# Designing a nanobody against a Tenacibaculum DUF6984 domain-containing protein

Target sequence: MIREIREEEKKLIAHIVKDEIEIPKFIRELKDGGMGSISFDLNKKSIRYESLFNAEFIDSDGLLVDIELTIDEQGNLFEFDFFKVDFNKLINYPKYENLTITKCNI

Starting nanobody, numbered sequentially along the chain: QVQLVETGGGLVQAGGSLRLSCVASGGKFTLFLVGWFRQAPGKERDFVAGIILPGGRTYYQDSVKGRFTISRDNAKNTVYLQMNSLKPEDTAVYYCKAKILLLDDSGERLTVWGRGTLVTVSS

Predicted structure:
Amino acid sequence: MIREIREEEKKLIAHIVKDEIEIPKFIRELKDGGMGSISFDLNKKSIRYESLFNAEFIDSDGLLVDIELTIDEQGNLFEFDFFKVDFNKLINYPKYENLTITKCNI
Amino acid sequence: QVQLVETGGGLVQAGGSLRLSCVASGGKFTLFLVGWFRQAPGKERDFVAGIILPGGRTYYQDSVKGRFTISRDNAKNTVYLQMNSLKPEDTAVYYCKAKILLLDDSGERLTVWGRGTLVTVSS
């Protein structure tokens, strides 16, 4: 459940936040059917405050995936969420260049 | 205990229209993703259309593009599937599925299925 952040996760988030927000070493995997969502709120003590980044990409099976990076009320990363439209697992984790950005408030 | 309830199914002639509703209720929650699926007799449950909330982005299986429209009413926690130009091959039990965030102290994420509503399209 709680684990170190993976390199591909860290690289993607680092491209998004560009040193403006600290990326924690540890995350909680969210039980979302393998869509790839993670939480930075390890003790479940923070409150989701604001969406900083929204984007979408097409997975290798041709299906739309929406992603969202949020912060808590203290400005720390809260969750990085993936929503695949058919509810199936994510096949390929995206790189930054694969994203069509719909909101970037960083 | 969040529940999804589908309504609006029924018998309709080919070329006709139906509007399905998926109503989410049972506590305090936010809907993140709602999808419509269908299962014809003897077949697996197949994706039909999905809507990503709050941004409202939609996606449709090719066989229904241009005929079906998914929409939402966030105030009523309801997602609709408008089905036009219905064909006999659209006959199935239609299910909605949602990913939700519980707005209690847990902050828990759940995936919930509705119980289904039968759509029969006669020739």

All structures and binding effects here are predictions from computer models, not measurements.

## Trial 1

How do Leu33Tyr, Val34Asn and Arg57Ile alter the way the binder recognises the target?

Prediction: Recognition worsens sharply, and the model finds no reliable binding position. In the baseline, CDR1's Leu33 packs against target Phe87, which Val34 only grazes. Isoleucine cannot keep the salt bridge from CDR2's Arg57 to target Glu56, though any of the three mutations could be responsible.

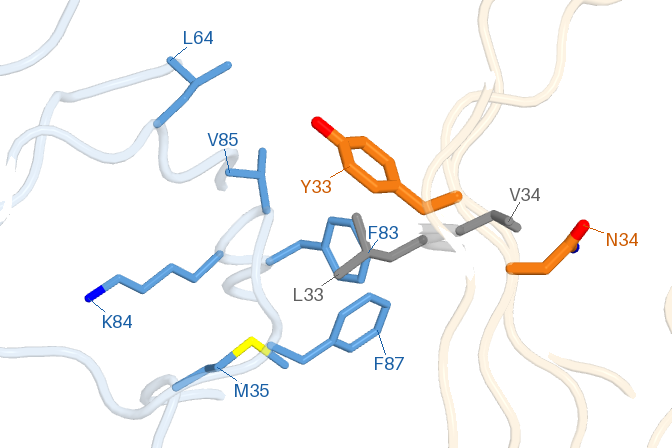
Leu33Tyr and Val34Asn near target Met35, Phe83, Val85 and Phe87, with old side chains gray, new ones orange and target residues blue. In every panel, a dashed line is a polar contact in that particular model; the discussion ignores those that don't recur across predictions.

## Trial 2

Are Ile52Arg and Lys97Tyr worth making?

Prediction: Probably not; binding is expected to fall steeply, with no dependable complex. CDR2's Ile52 rests against target Asp66 and Val85, and CDR3's Lys97 against target Phe87. Both replacements are bulkier and may crowd these contacts.

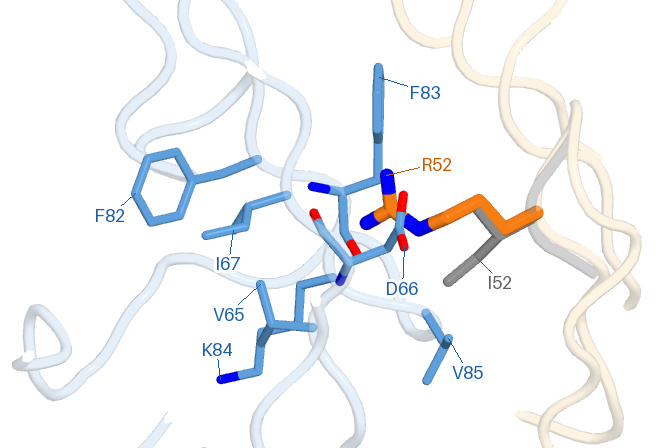
Ile52Arg, laid onto the baseline pose, near target Asp66, Phe83 and Val85.

## Trial 3

After Lys97Tyr and Arg109His, does the binder hold the target more or less avidly?

Prediction: Far less avidly, it seems, and its placement becomes uncertain. CDR3's Arg109 forms salt bridges with target Glu79 and Asp81, despite lying near the like-charged target Arg48. Shorter, mostly neutral histidine is unlikely to keep them, but its effect cannot be separated from the tyrosine's.

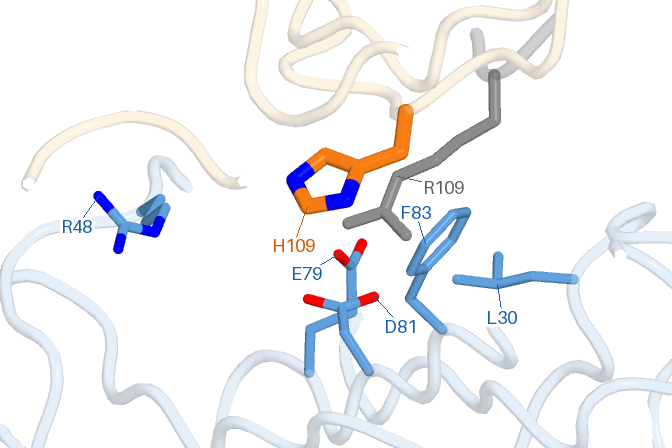
Arg109His near target Arg48, Glu79 and Asp81.

## Trial 4

What do Lys97Phe and Arg109His do to recognition?

Prediction: Recognition is again much poorer, with no trustworthy pose. Phenylalanine lacks tyrosine's hydroxyl, so that group alone is unlikely to explain the previous result. A ring may fit badly where flexible Lys97 meets target Phe87, or the histidine may be responsible.

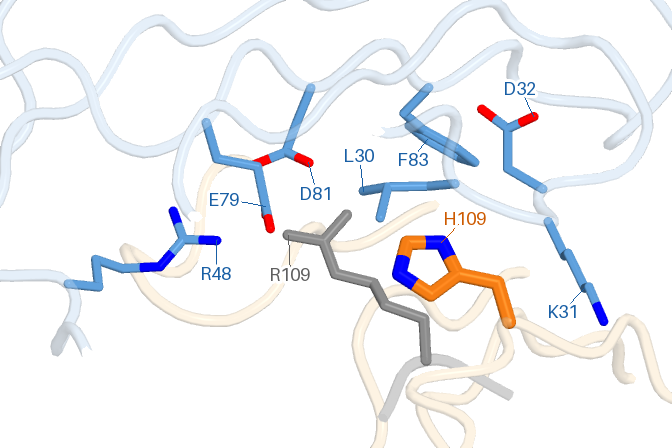
Arg109His near target Leu30, Arg48, Glu79 and Asp81.

## Trial 5

Would Val34Gln with Tyr59Leu pay off?

Prediction: Probably not; binding is predicted to fall. Gln34, like valine, only brushes target Phe87. In CDR2, Leu59 still packs against target Leu63 and Val85 but cannot make tyrosine's hydrogen bond to the backbone of target Gly62. Binder framework residue Phe47 also loses target Val85. These losses may explain the decline.

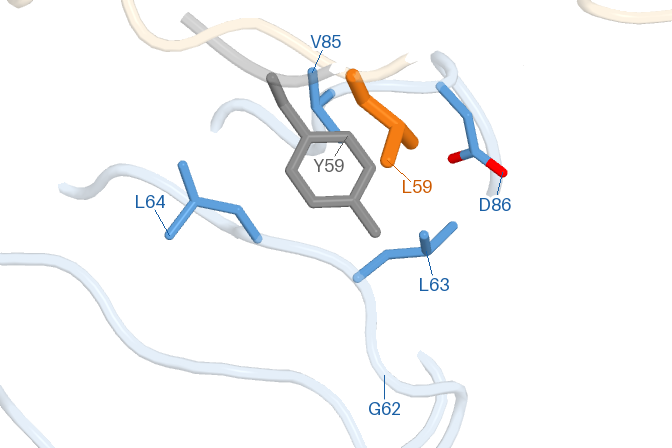
Tyr59Leu near target Gly62, Leu63 and Val85.

## Trial 6

With Phe32Met, Gly35Leu and Lys97Glu, is binding more or less avid?

Prediction: Much less avid, apparently, and no convincing complex emerges. In the baseline's CDR1, Phe32 packs against target Phe83 and Gly35 skims target Phe87. Leucine adds bulk beside that ring while Glu97 reverses a charge there. Every Lys97 replacement so far has fared badly, though always alongside other mutations.

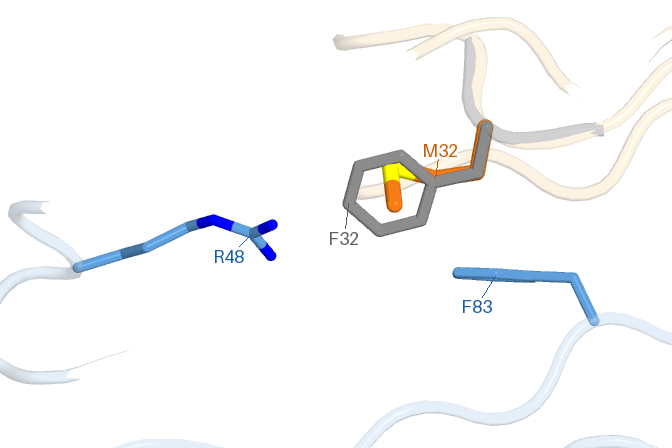
Phe32Met, laid onto the baseline pose, near target Arg48 and Phe83.

## Trial 7

How does Leu110Arg affect recognition?

Prediction: Recognition is essentially unchanged, and the baseline stays. Neither side chain at this CDR3 position touches the target consistently, which probably explains the tolerance. Nearby, binder Lys99 trades packing against target Asp32 and Phe87 for Phe83, and binder Leu101 picks up target Arg48.

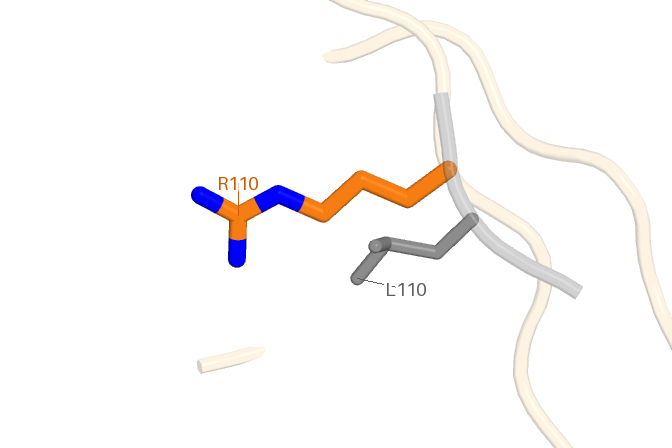
Leu110Arg, with no target residue close enough to draw.

## Trial 8

Is there anything to gain from Phe32Leu, Gly35Ala and Arg109Ser?

Prediction: Probably not; weaker binding is expected. Leu32 retains target Phe83, and Ala35 now packs against target Phe87. Ser109, however, gives up the salt bridges to target Glu79 and Asp81. Binder Lys99 gains a salt bridge to target Asp32 but loses that residue's backbone and target Met35. The new contacts seemingly fail to cover the losses.

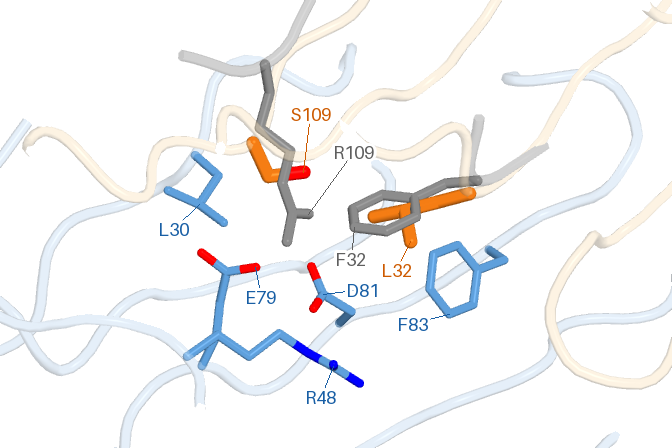
Arg109Ser and Phe32Leu near target Arg48, Glu79, Asp81 and Phe83.

## Trial 9

After Leu31Arg, Arg109Gly and Leu110Arg, does the binder grip more or less avidly?

Prediction: More avidly, it seems, and all three enter the baseline. In CDR1, Leu31 had no consistent partner, whereas Arg31 forms a salt bridge with target Asp66 and packs against target Glu68 and Phe83. Gly109 surrenders arginine's salt bridges but also removes a positive charge beside target Arg48. Arg110 still makes no steady contact.

The pose shifts: binder Leu33 reaches target Met35, Lys99 bonds with target Asp32 and Ser37, and binder Phe32 stops packing against target Phe83. Since Leu110Arg alone changed little, the gain plausibly comes from the other mutations.

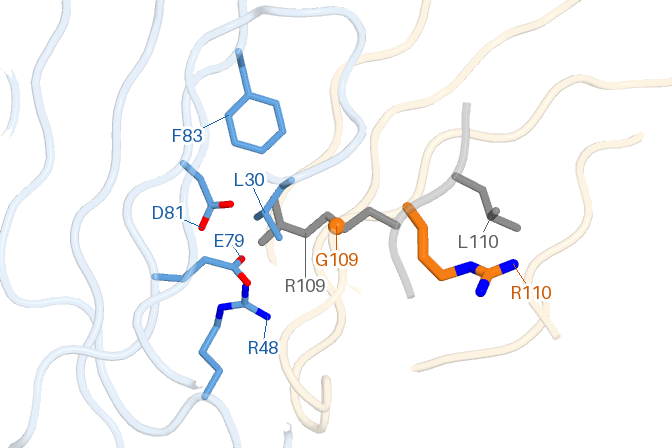
Arg109Gly and Leu110Arg, with target Leu30, Arg48, Glu79 and Asp81.

## Trial 10

How do Val34His and Asp105Asn change recognition?

Prediction: Recognition improves, and both are carried forward. His34 remains at the fringe of target Phe87. In CDR3, Asp105 only grazed target Phe78, while Asn105 hydrogen-bonds to target Ser39. Binder Leu103 and Glu108 gain backbone hydrogen bonds with target Arg48 and Lys31, respectively. A neutral amide may settle more easily near the target's acidic residues, although neither mutation is tested alone.

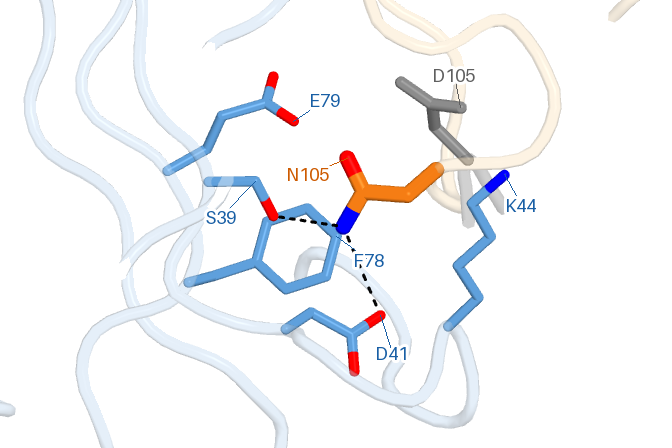
Asp105Asn, with the old binder laid onto the new pose, near target Ser39, Asp41, Phe78 and Glu79.

## Trial 11

Are Leu103Asn and Glu108Leu worthwhile in CDR3?

Prediction: Probably not; a drop in binding is predicted. Asn103 loses the backbone bond with target Arg48. Glu108 packed against target Arg28 and formed salt bridges with target Lys31 and Lys44, whereas leucine finds no lasting partner. An uncharged side chain seems poorly matched to this basic patch.

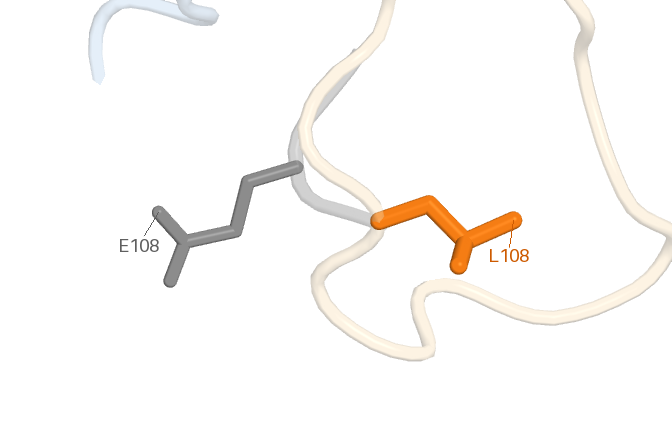
Glu108Leu, with the old binder laid onto the new pose and no target residue close enough to draw.

## Trial 12

Do Ile52Leu and Glu108Leu make binding more or less avid?

Prediction: Far less avid, it appears. Leu108 again forfeits the salt bridges. Leu52 keeps target Asp66 and Phe83 but loses Val85, and binder Leu33 slips off target Phe83. Leucine and isoleucine differ only in branching, so shape may matter here.

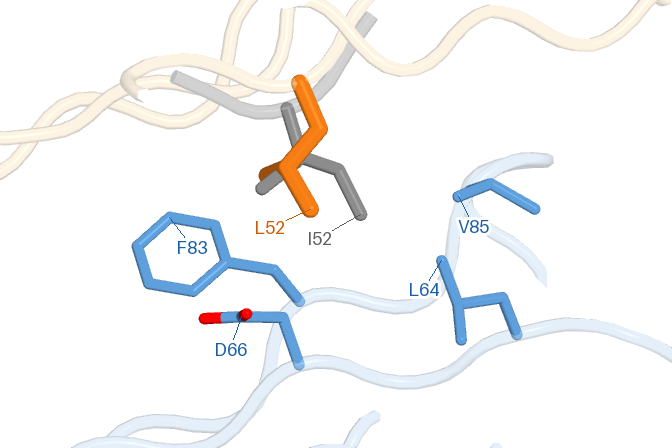
Ile52Leu near target Leu64, Asp66, Phe83 and Val85.

## Trial 13

What does Glu108Leu alone do to recognition?

Prediction: Recognition worsens. Besides position 108's own contacts, the bonds from binder Leu103 to target Arg48 and from Asn105 to target Ser39 disappear, suggesting that glutamate steadies the loop. The decline is smaller than in trial 12, implying that Ile52Leu adds its own cost.

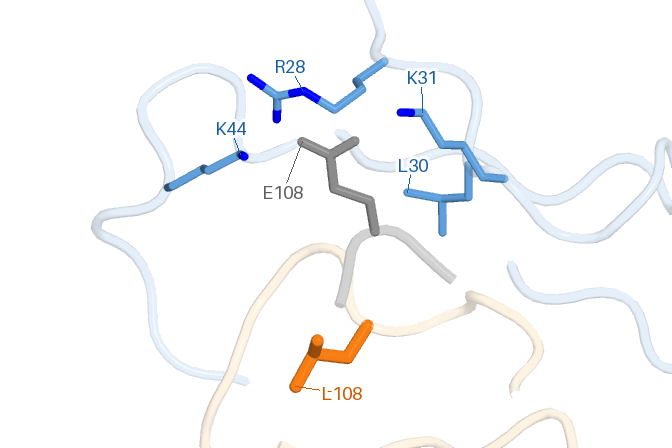
Glu108Leu near target Arg28, Leu30, Lys31 and Lys44.

## Trial 14

Is it worth combining Tyr59Met, Glu108Leu and Thr111Ile?

Prediction: Probably not; binding is expected to weaken. Met59 keeps target Leu63 and Val85 and adds Leu64, while CDR3's Ile111 packs against target Phe87 as threonine did. However, binder Leu33 loses target Met35, Val85 and Phe87. Glu108Leu could account for the decline by itself, leaving the other mutations' effects unclear.

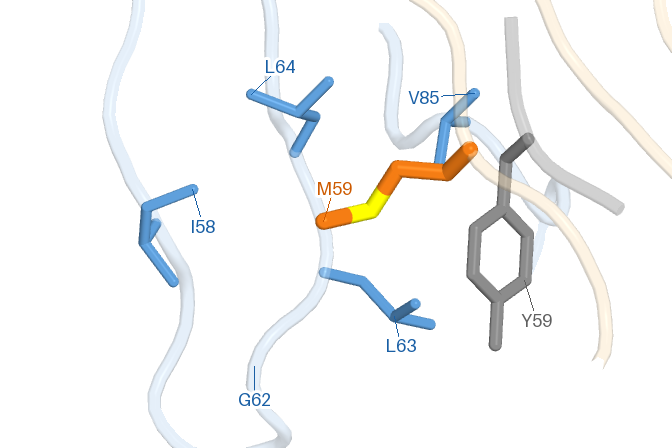
Tyr59Met near target Leu63, Leu64 and Val85.

## Trial 15

After Gly109Thr, is the target bound more or less avidly?

Prediction: Less avidly, it seems. Glycine lightly touches target Leu30, Lys31 and Asp32, while threonine brushes target Glu79 and Asp81 instead. Neighbouring binder Glu108 loses its hold on target Arg28 and Lys31. Glycine may permit a backbone shape that positions the glutamate well.

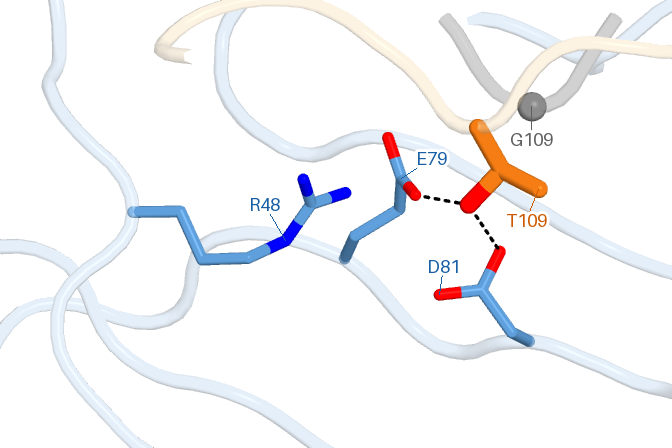
Gly109Thr, with the old binder laid onto the new pose, near target Arg48, Glu79 and Asp81.

## Trial 16

How does Phe32Ser alter recognition?

Prediction: Recognition improves, and Ser32 joins the baseline. The ring by now only grazes target Phe83, as does serine. Binder Lys99 gains a salt bridge to target Asp81 and Thr111 packs against target Asp32, although other CDR3 contacts lapse, including Asn105's bond to target Ser39. Removing an underused ring may let the loops resettle, but the contacts do not clearly explain the gain.

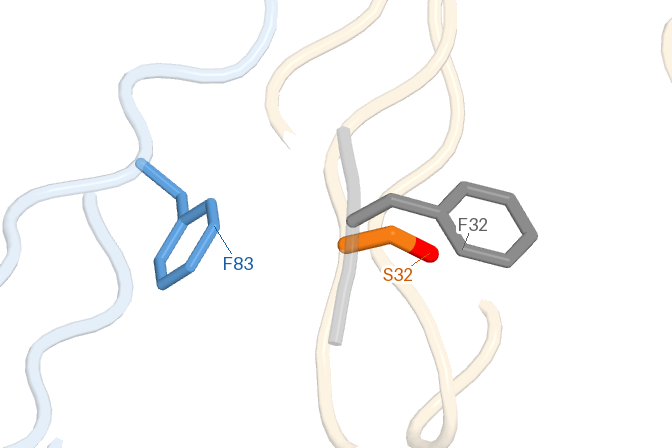
Phe32Ser beside target Phe83.

## Trial 17

Would Arg57Lys, Ala98Leu and Leu102Trp be worth adopting?

Prediction: Probably not; a large loss of binding is predicted. Lys57 preserves the salt bridge to target Glu56. In CDR3, Leu98 skims target Phe87 as alanine did, and Trp102 keeps the backbone hydrogen bond to target Arg48. Binder Lys99 loses its salt bridge to target Asp81, but the contacts otherwise offer little explanation for so steep a fall.

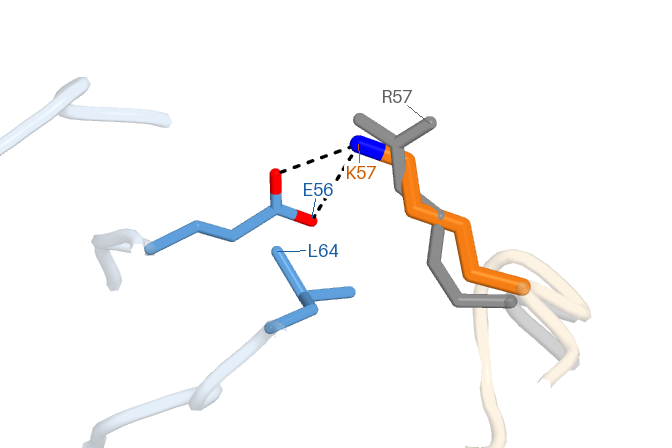
Arg57Lys near target Glu56 and Leu64.

## Trial 18

With Leu101Trp and Leu102Lys, does the binder attach more or less avidly?

Prediction: Less avidly, apparently. Trp101 keeps leucine's packing against target Arg48, Asp81 and Phe83 and adds a hydrogen bond to target Glu79. Lys102 loses the backbone bond to target Arg48, perhaps through charge repulsion, though either mutation could be responsible.

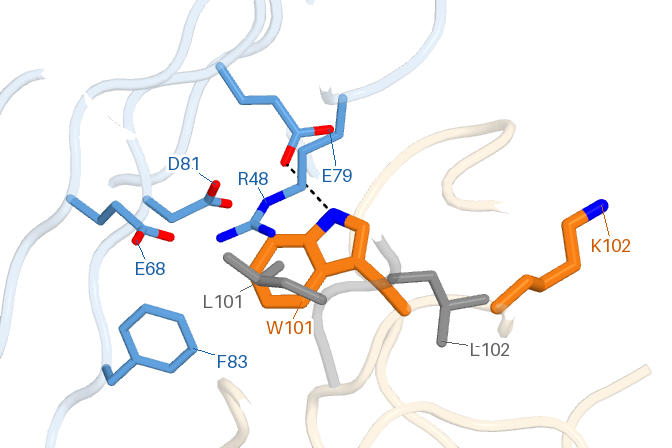
Leu101Trp and Leu102Lys near target Arg48, Glu79, Asp81 and Phe83.

## The final design

The best design comes from trial 16 and carries Leu31Arg, Phe32Ser, Val34His, Asp105Asn, Arg109Gly and Leu110Arg. It is predicted to bind far better than the starting nanobody, with a confidently modelled interface.

Final sequence: QVQLVETGGGLVQAGGSLRLSCVASGGKFTRSLHGWFRQAPGKERDFVAGIILPGGRTYYQDSVKGRFTISRDNAKNTVYLQMNSLKPEDTAVYYCKAKILLLDNSGEGRTVWGRGTLVTVSS

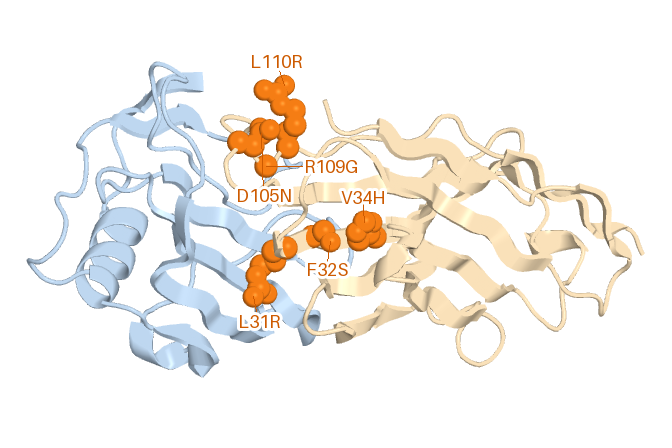
The whole final complex, with the target pale blue, the binder pale orange and side chains that differ from the start as orange spheres.

## What this target wants from a binder

The predictions favor hydrophobic packing over target Phe83, Val85 and Phe87, supplied by binder Leu33, Ile52, Tyr59 and Leu101, with framework Phe37 and the long side chain of Lys97 against Phe87.

Around this patch, they favor complementary charges. Binder Arg31 meets target Asp66 and Glu68, Arg57 meets target Glu56, and Lys99 meets target Asp32 and Asp81. An acidic residue at binder position 108 suits the target's basic patch, pairing with Arg28 in the final model.

CDR3 also contributes backbone hydrogen bonds to target Arg48, Glu79 and Lys31. The models prefer glycine to threonine at binder position 109 and, in the shifted pose, serine to phenylalanine at 32. Position 110 tolerates leucine or arginine.

The clearest changes to avoid are Glu108Leu and Gly109Thr, each predicted to weaken binding alone. Replacing Lys97, Ile52, Tyr59 or Leu102 also looks risky, though that evidence comes only from combined mutations.